Designing a minibinder for nucleoside 2-deoxyribosyltransferase

Target, nucleoside 2-deoxyribosyltransferase: MVLREGRIHMIRVYIAGPLFSEAERQYNKYLSDFLENFGFETFLPQRDGHTFSDLLANGTTKSVATNKIFTRDINELQKADVVIFVMDGRVPDEGACVEIGYAYALGKECIGLKTDPRTLMSDADNPLILGALKYRIAKNLKELEVFLNKIKETEEGSTYTETDKLIPVAIKN

Starting binder: QDYSGLSFEEKKALAAEMFARLMRLEQEVAETGTPEAKQRLKAFRKEFADFMAELLRDVKERRAENQ

Here is the predicted structure of the unmutated complex.
């Protein structure tokens, strides 16, 4: 939790992961619950975003539904402080790859989470994706917490008067 | 910028090229720190972000067609 402009600001985390299988959705929910218990605000597309089936069931065309999903996800990526790329699987999820590339272009903090113990091919660990993550790939939630704590410390520093160091003042109380 | 003539695979290849260029611009800022380098990076980030947003829309559309 970071103080900004006199308001409490929770670090916002966008979870970019595959959501097609029940196991994928369950893990994403577990990850979201874990992060929220540590005081992060999460956007979990499967819970918080629009779903294609619901929109179609309500009479929305495929084109309109696609635009609603896209607009919501873009807005949430723009608001996020951190994007977590859930990399598990034999092949990285294409949608998540594009989401992490967009987040990186926006200057967001990007972290990979790869708990899948299977050996991944070097092509699956594309060097450009690894560059976007700046080799911050957590193998488990413990390592993820370490990366997130470093980001939390940086956010506190950027909120504090480090940019005002031309005037030496006591740092808070 | 008009990317409508590119296939999805061509757009993915272009994304990789633009990402590599972004990393080179970031390195240039890190090495020089000049206002000119910073402005080039800022301008290209905007261009790359706009392109990636279009690519993201394409991914959502492809997913809809496969429903």
């Amino acid at each position: 939790m970071v103080l900004r402009e006199g308001r409490i600001h929770m670090i916002r985390v966008y979870i970019a992961g595959p959501l097609f299988s029940e196991a994928e959705r369950q893990y994403n929910k577990y990850l979201s619950d874990f992060l929220e218990n540590f005081g992060f605000e999460t956007f979990l597309p499967q819970r918080d975003g629009h779903t294609f089936s619901d929109l179609l069931a309500n009479g929305t065309t495929k084109s309109v539904a696609t635009n609603k999903i896209f607009t919501r996800d873009i807005n949430e990526l723009q608001k996020a402080d951190v994007v977590i790329f859930v990399m598990d699987g034999r092949v990285p999820d294409e949608g998540a790859c594009v989401e992490i590339g967009y987040a990186y272009a926006l200057g967001k903090e990007c972290i990979g989470l790869k708990t899948d113990p299977r050996t991944l091919m070097s092509d699956a660990d594309n060097p450009l994706i690894l560059g976007a993550l700046k080799y911050r790939i957590a193998k488990n939630l413990k390592e993820l917490e370490v990366f997130l704590n470093k980001i939390k410390e940086t956010e506190e520093g950027s909120t504090y008067t480090e940019t005002d160091k031309l005037i030496p003042v006591a740092i808070k109380n | 910028q008009d990317y409508s003539g590119l296939s999805f695979e061509e757009k993915k290849a272009l994304a990789a090229e633009m990402f590599a260029r972004l990393m080179r611009l970031e390195q240039e800022v890190a090495e020089t720190g000049t206002p000119e380098a910073k402005q080039r990076l800022k301008a290209f980030r905007k261009e790359f972000a706009d392109f990636m947003a279009e690519l993201l829309r394409d991914v959502k559309e492809r997913r809809a067609e496969n429903q």

The site is largely helical. Binder helix 1 lies against the target's Glu94, Tyr104 and Leu128. Helix 2 runs from target Ala105 past Tyr102 and Val98 to Phe70, ending near the acidic Asp73 and Glu99. Every structure and binding outcome here comes from computation, not measurement. Each design is compared with the reference, the best design so far, which at first is the starting binder.

1. For binding to the target, is Phe48 to His with Val59 to Leu an upgrade or a downgrade? Prediction: a downgrade. Both sit in helix 2. His48 still touches target Ala105, but puts a polar ring against a methyl group. The longer Leu59 leaves target Val98 for Glu94 and Gly95. Either change could weaken the hydrophobic fit, and neither is kept.

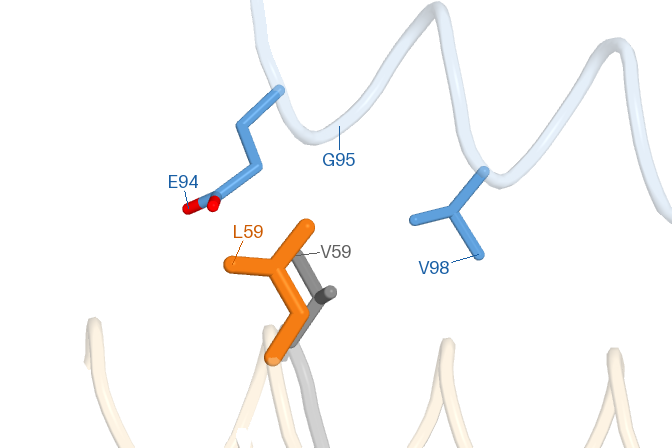
Val59 to Leu near target Glu94, Gly95 and Val98, with the old side chain gray, the new one orange and target residues blue. Each close-up shows one of several predicted models, with close polar atoms joined by dashes; the text counts only contacts that most of the models share.

2. Does Met52 to Tyr with Arg57 to Ile improve binding? Prediction: no, a large regression. In the reference, Met52 in helix 2 nestles against target Val98, Gly101 and Tyr102, while Arg57 hydrogen-bonds to Asn67 and rests on Phe70. The variant cannot be placed reliably, so its contacts are unknown. A rigid ring may not fit where flexible methionine does, but that is a guess. Both are dropped.

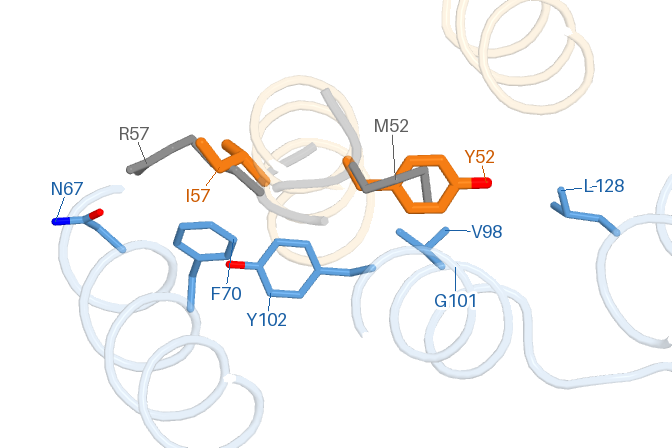
Met52 to Tyr and Arg57 to Ile, with target Asn67, Phe70, Val98, Gly101 and Tyr102.

3. What is the likely effect of Phe19 to Met with Lys60 to Tyr? Prediction: likely a gain in binding. Met19 in helix 1 retains the ring's contacts with target Tyr104, Leu128, Gly131 and Ala132. Tyr60 in helix 2 still lies on target Ile69 and Phe70, replacing salt bridges to Asp73 and Glu99 with hydrogen bonds. Binder Ala15, Ala16 and Met23 now reach the target, which suggests that helix 1 settles closer. The pair becomes the reference, with the credit undivided.

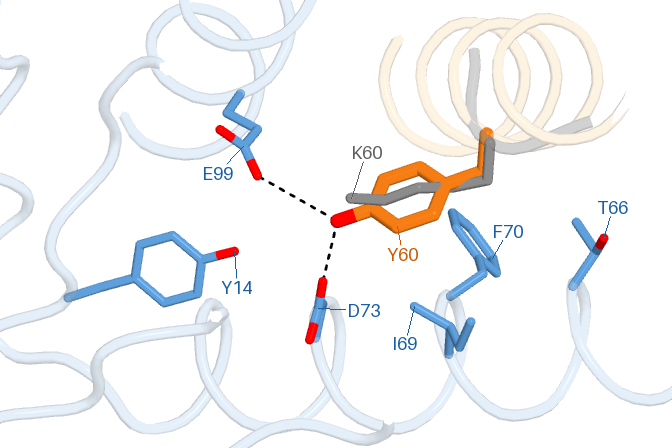
Lys60 to Tyr among target Ile69, Phe70, Asp73 and Glu99.

4. Is there any binding benefit from Arg57 to Leu with Tyr60 to Lys? Prediction: no benefit, no harm. Leu57 stays on target Phe70 but cannot hydrogen-bond to Asn67. Lys60 regains its salt bridge to target Asp73, though not to Glu99. Hydrocarbon resting on Phe70 may matter more here than any particular polar bond. The reference stands.

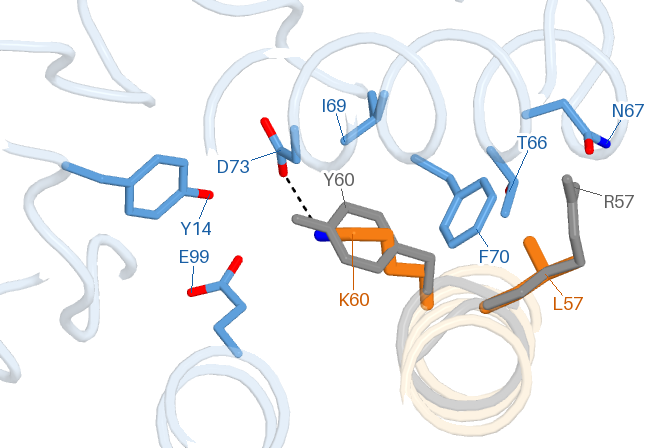
Tyr60 to Lys and Arg57 to Leu, with target Asn67, Phe70, Asp73 and Glu99.

5. Do Phe8 to Arg and Glu26 to Gln make the binder stickier? Prediction: no, about equally sticky. In helix 1, Arg8 turns a packing contact with target Glu94 into a salt bridge, while binder Lys12 loses its own bridge to that residue. Neutral Gln26 keeps the hydrogen bond to target Tyr104 but gives up the charge pair with Lys134. The exchanges may cancel, and neither is adopted.

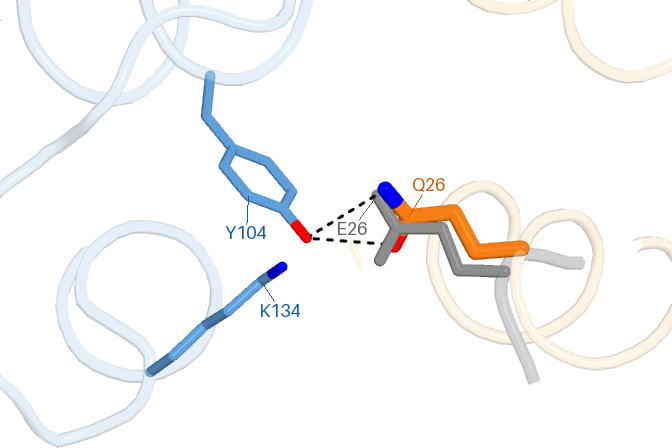
Glu26 to Gln beside target Tyr104 and Lys134.

6. Does Lys12 to Gln with Ala15 to Leu damage the interface? Prediction: yes, binding likely suffers badly. Gln12 offers target Glu94 a hydrogen bond in place of a salt bridge. Ala15 touches target Leu128, yet the larger Leu15 finds no lasting partner, and binder Ala16 comes away from target Pro127. The extra bulk may push helix 1 out of position. Both are discarded.

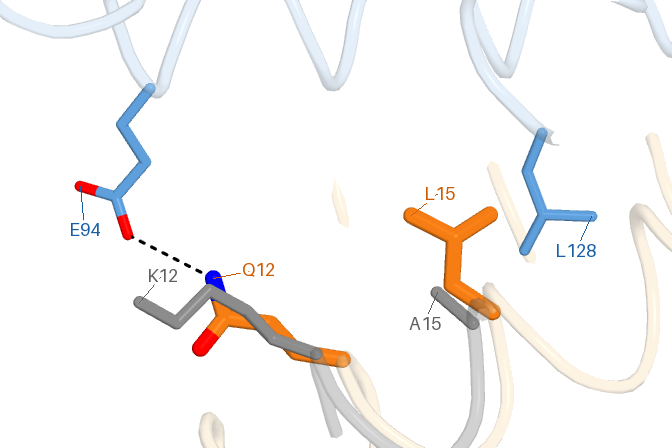
Lys12 to Gln and Ala15 to Leu, with target Glu94 and Leu128.

7. Is Ala30 to Leu with Glu61 to Gln an upgrade or a downgrade? Prediction: neither, a sideways move. Ala30 in helix 1 has no settled contact, whereas Leu30 reaches Ile167 and Ile171 near the target's C-terminus. Binder Glu26 meanwhile loses its salt bridge to target Lys134. Position 61 only grazes target Thr66 with either side chain. The added hydrophobic contact brings no net predicted gain, and the reference stays.

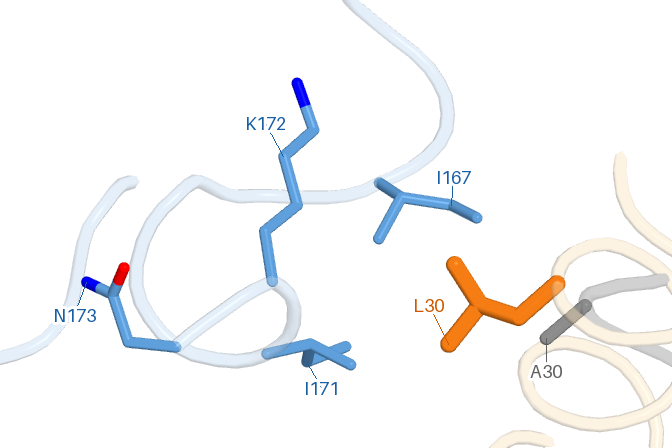
Ala30 to Leu near target Ile167 and Ile171.

8. Does Lys12 to Leu with Arg57 to Gln represent an improvement? Prediction: no, binding is neither better nor worse. Leu12 leans on target Glu94 without a salt bridge. Gln57 remains on target Phe70 and moves its hydrogen bond from Asn67 to the backbone of Lys172. Both positive charges appear dispensable, which turns suspicion toward Leu15 in design 6. Nothing is carried forward.

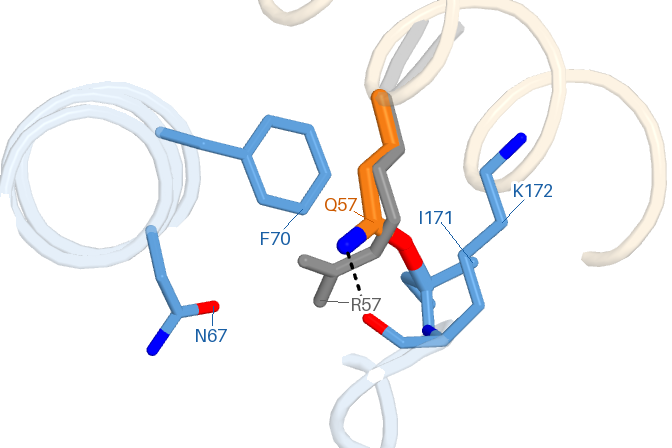
Arg57 to Gln, with target Asn67, Phe70 and Lys172.

9. What is the likely effect of Met19 to Ala with Phe48 to Met? Prediction: likely a gain in binding. Ala19 keeps target Tyr104 and Leu128, exchanging Gly131 and Ala132 for Pro127. Met48 takes over the ring's contact with target Ala105. One helical turn beyond Ala19, binder Met23 now packs against target Tyr104 and Pro127 and makes a backbone hydrogen bond with Tyr104. Less bulk plausibly lets helix 1 seat more snugly, although neither substitution is tested alone. This becomes the reference.

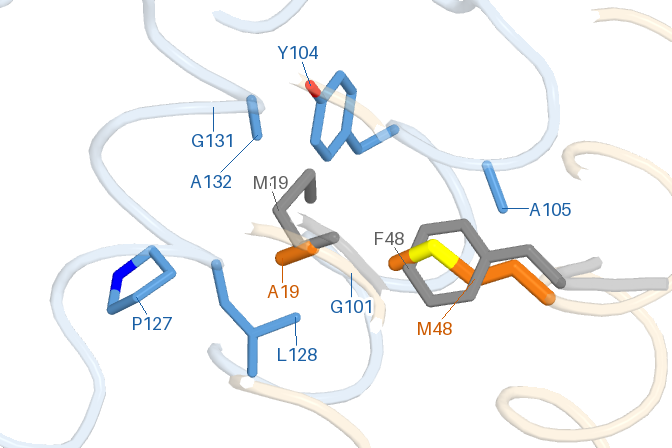
Met19 to Ala and Phe48 to Met, with target Tyr104, Ala105, Pro127 and Leu128.

10. Is there any binding benefit from Met23 to Phe with Tyr60 to Leu? Prediction: no benefit, and no harm either. Phe23 preserves the backbone bond with target Tyr104, but trades methionine's packing on Tyr104, Pro127, Leu130 and Gly131 for Lys134. Leu60 covers target Ile69 and Phe70 and lets go of Asp73. The contacts do not explain why these losses cost so little. The reference holds.

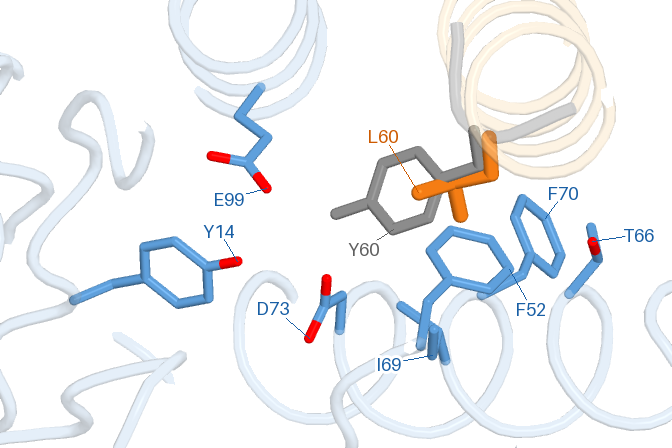
Tyr60 to Leu, with target Ile69, Phe70 and Asp73.

11. Do Arg21 to Glu and Glu61 to Arg make the binder stickier? Prediction: no, about as sticky as before. Position 21 in helix 1 stays clear of the target, and position 61 in helix 2 only brushes target Thr66, whichever charge each carries. With no charged partner across the interface, these reversals probably have little to act on. Neither is kept.

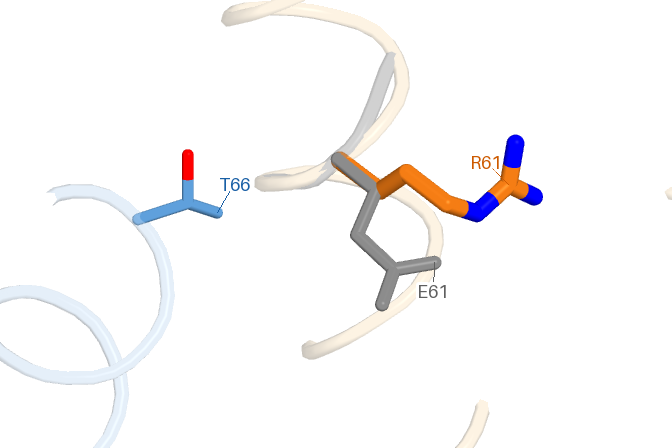
Glu61 to Arg beside target Thr66.

12. Does Leu22 to Ile with Met23 to Arg damage the interface? Prediction: yes, binding likely suffers. Ile22 still meets target Tyr104. Arg23 retains only target Gly131, losing both methionine's wider packing and the backbone bond, and binder Ala15 and Ala16 also lose their contacts. A charge may suit this nonpolar patch poorly, though isoleucine's branching close to the backbone could also disturb helix 1. The pair is dropped.

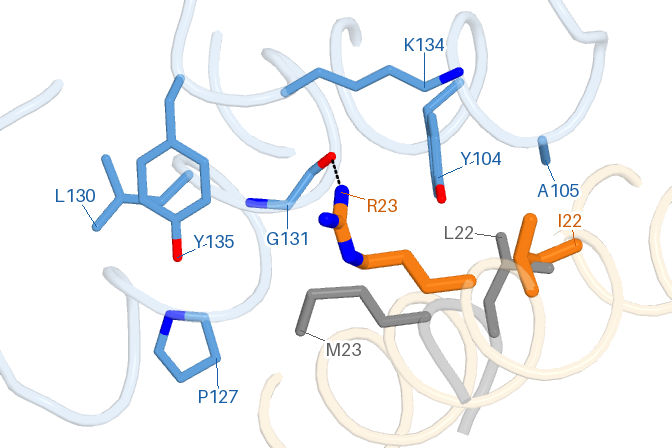
Met23 to Arg and Leu22 to Ile, with target Tyr104, Pro127, Leu130 and Gly131.

13. Is Leu22 to Met with Met48 to Phe an upgrade or a downgrade? Prediction: neither, a sideways move. Met22 rests on target Tyr104 as leucine does. Phe48 extends from target Ala105 to Tyr104 and Leu128, while binder Met23 loses its packing on Tyr104. These hydrophobic side chains seem to share out the same surface differently. The reference is unchanged.

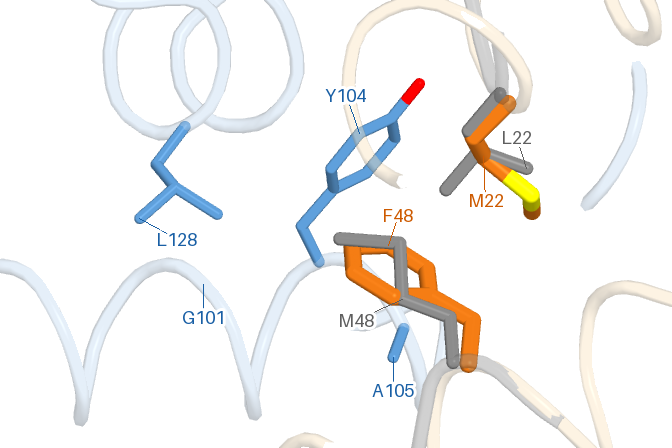
Met48 to Phe and Leu22 to Met, with target Tyr104, Ala105 and Leu128.

14. Does Leu22 to Trp with Arg45 to Tyr improve binding? Prediction: no, a large regression. Trp22 spreads beyond target Tyr104 to Leu128 and Gly131. Tyr45 in helix 2 touches target Tyr104, Ala105 and Ile171, but lacks arginine's hydrogen bonds to the backbone of Tyr104 and Ala105. Farther away, binder Phe8 and Lys12 lose their packing on target Glu94. Crowding, the missing bonds or both may be responsible. Neither is retained.

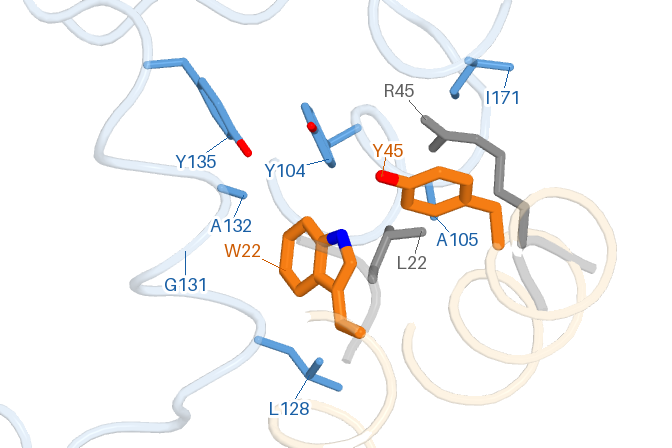
Arg45 to Tyr and Leu22 to Trp, with target Tyr104, Ala105, Leu128 and Ile171.

15. What is the likely effect of Met48 to Phe with Arg57 to Leu? Prediction: likely no real change. Phe48 again adds target Tyr104 and Leu128 to its Ala105 contact. Leu57 again keeps target Phe70 and forfeits the Asn67 hydrogen bond. Both positions appear to accept more than one side chain with ample nonpolar surface. The reference stays.

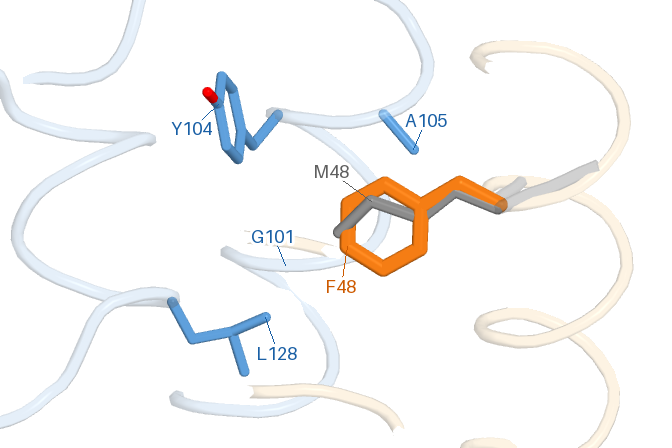
Met48 to Phe near target Tyr104, Ala105 and Leu128.

16. Is there any binding benefit from Lys12 to Arg with Arg63 to Asp? Prediction: no benefit, no harm. Arg12 conserves the positive charge and the salt bridge to target Glu94, and binder Arg62 now pairs with Glu94 too. Asp63, late in helix 2, still touches target Phe20, so that contact seems indifferent to charge. Neither is adopted.

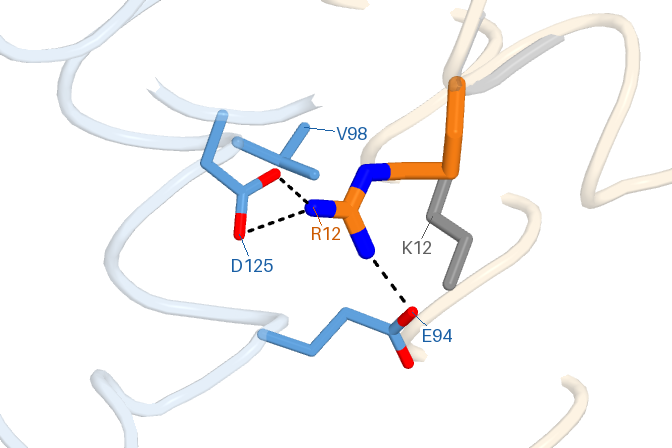
Lys12 to Arg beside target Glu94.

17. Do Met23 to Phe and Met48 to Phe make the binder stickier? Prediction: no, about equally sticky. Phe23 sheds methionine's packing around target Pro127 but keeps the backbone bond with Tyr104, and Phe48 touches only target Ala105. That bond survives here and in design 10 but not with Arg23, so it may mark a well-seated helix. The reference stands.

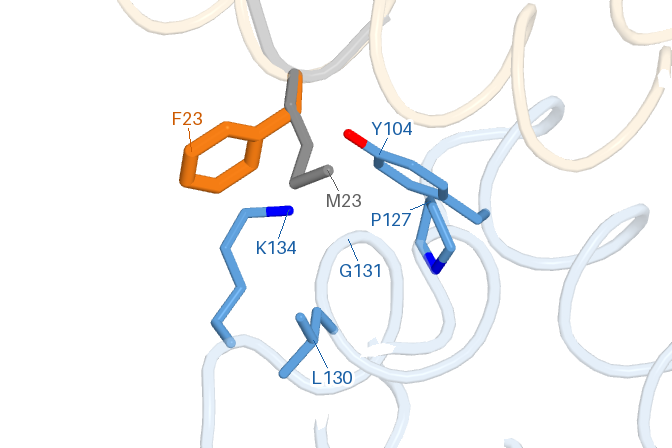
Met23 to Phe, with target Tyr104, Pro127, Leu130 and Gly131.

18. Does Ala53 to Gln with Tyr60 to Val damage the interface? Prediction: no, binding likely holds. The longer Gln53 in helix 2 keeps target Tyr102 and also reaches Ile74. Val60 loses target Asp73, picks up Thr66 and stays on Ile69 and Phe70, the contact shared by every side chain tried there. Neither is carried forward.

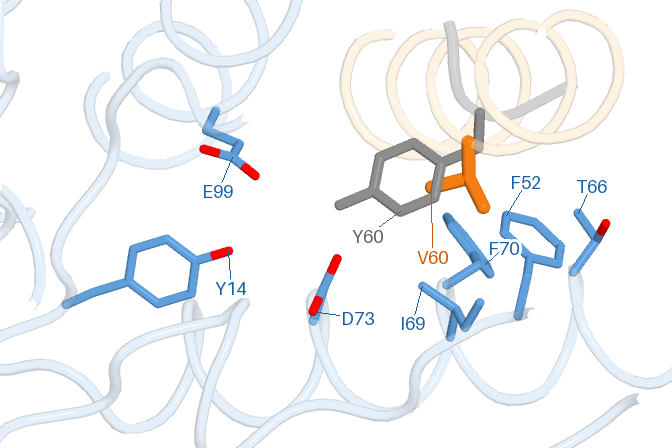
Tyr60 to Val, with target Thr66, Ile69, Phe70 and Asp73.

The best overall is design 9, predicted to bind far better than the start, with a confidently modelled interface. It differs by Phe19 to Ala, Phe48 to Met and Lys60 to Tyr.

Final binder: QDYSGLSFEEKKALAAEMAARLMRLEQEVAETGTPEAKQRLKAFRKEMADFMAELLRDVYERRAENQ

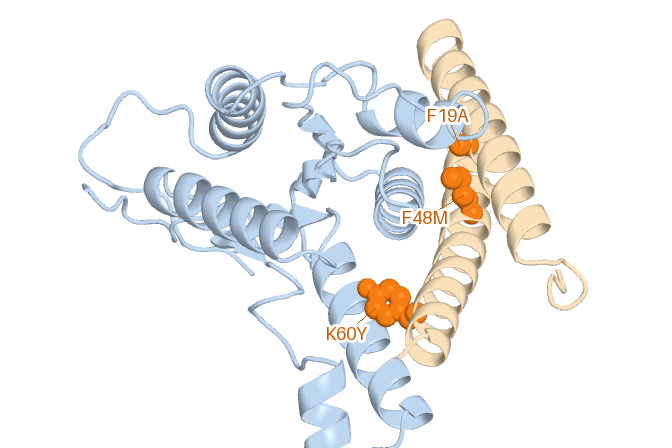
The whole final complex, with the target pale blue, the binder pale orange and side chains that differ from the start as orange spheres.

What does this target want from a binder? The predictions favor a close, mostly hydrophobic fit, though paired substitutions leave each position's role an inference. In helix 1, they favor small residues at 15 and 19 against target Leu128, leucine or methionine at 22 against Tyr104, and methionine or phenylalanine at 23.

In helix 2, the favored designs keep Arg45 bonded to the target backbone, methionine or phenylalanine at 48 over Ala105, and Met52, Leu55, Leu56 and Val59 around target Val98. Position 60 takes tyrosine, lysine, leucine or valine, all covering target Ile69 and Phe70. The charges at binder positions 12, 21, 57, 61 and 63 appear negotiable.

The predictions argue against added bulk at 15, 22 and 52, a charge at 23, histidine at 48 and tyrosine at 45. Their partners in the losing pairs, Gln12, Ile22, Ile57 and Leu59, also warrant caution. Extra contacts alone, such as those with the target's C-terminus, bring no predicted reward.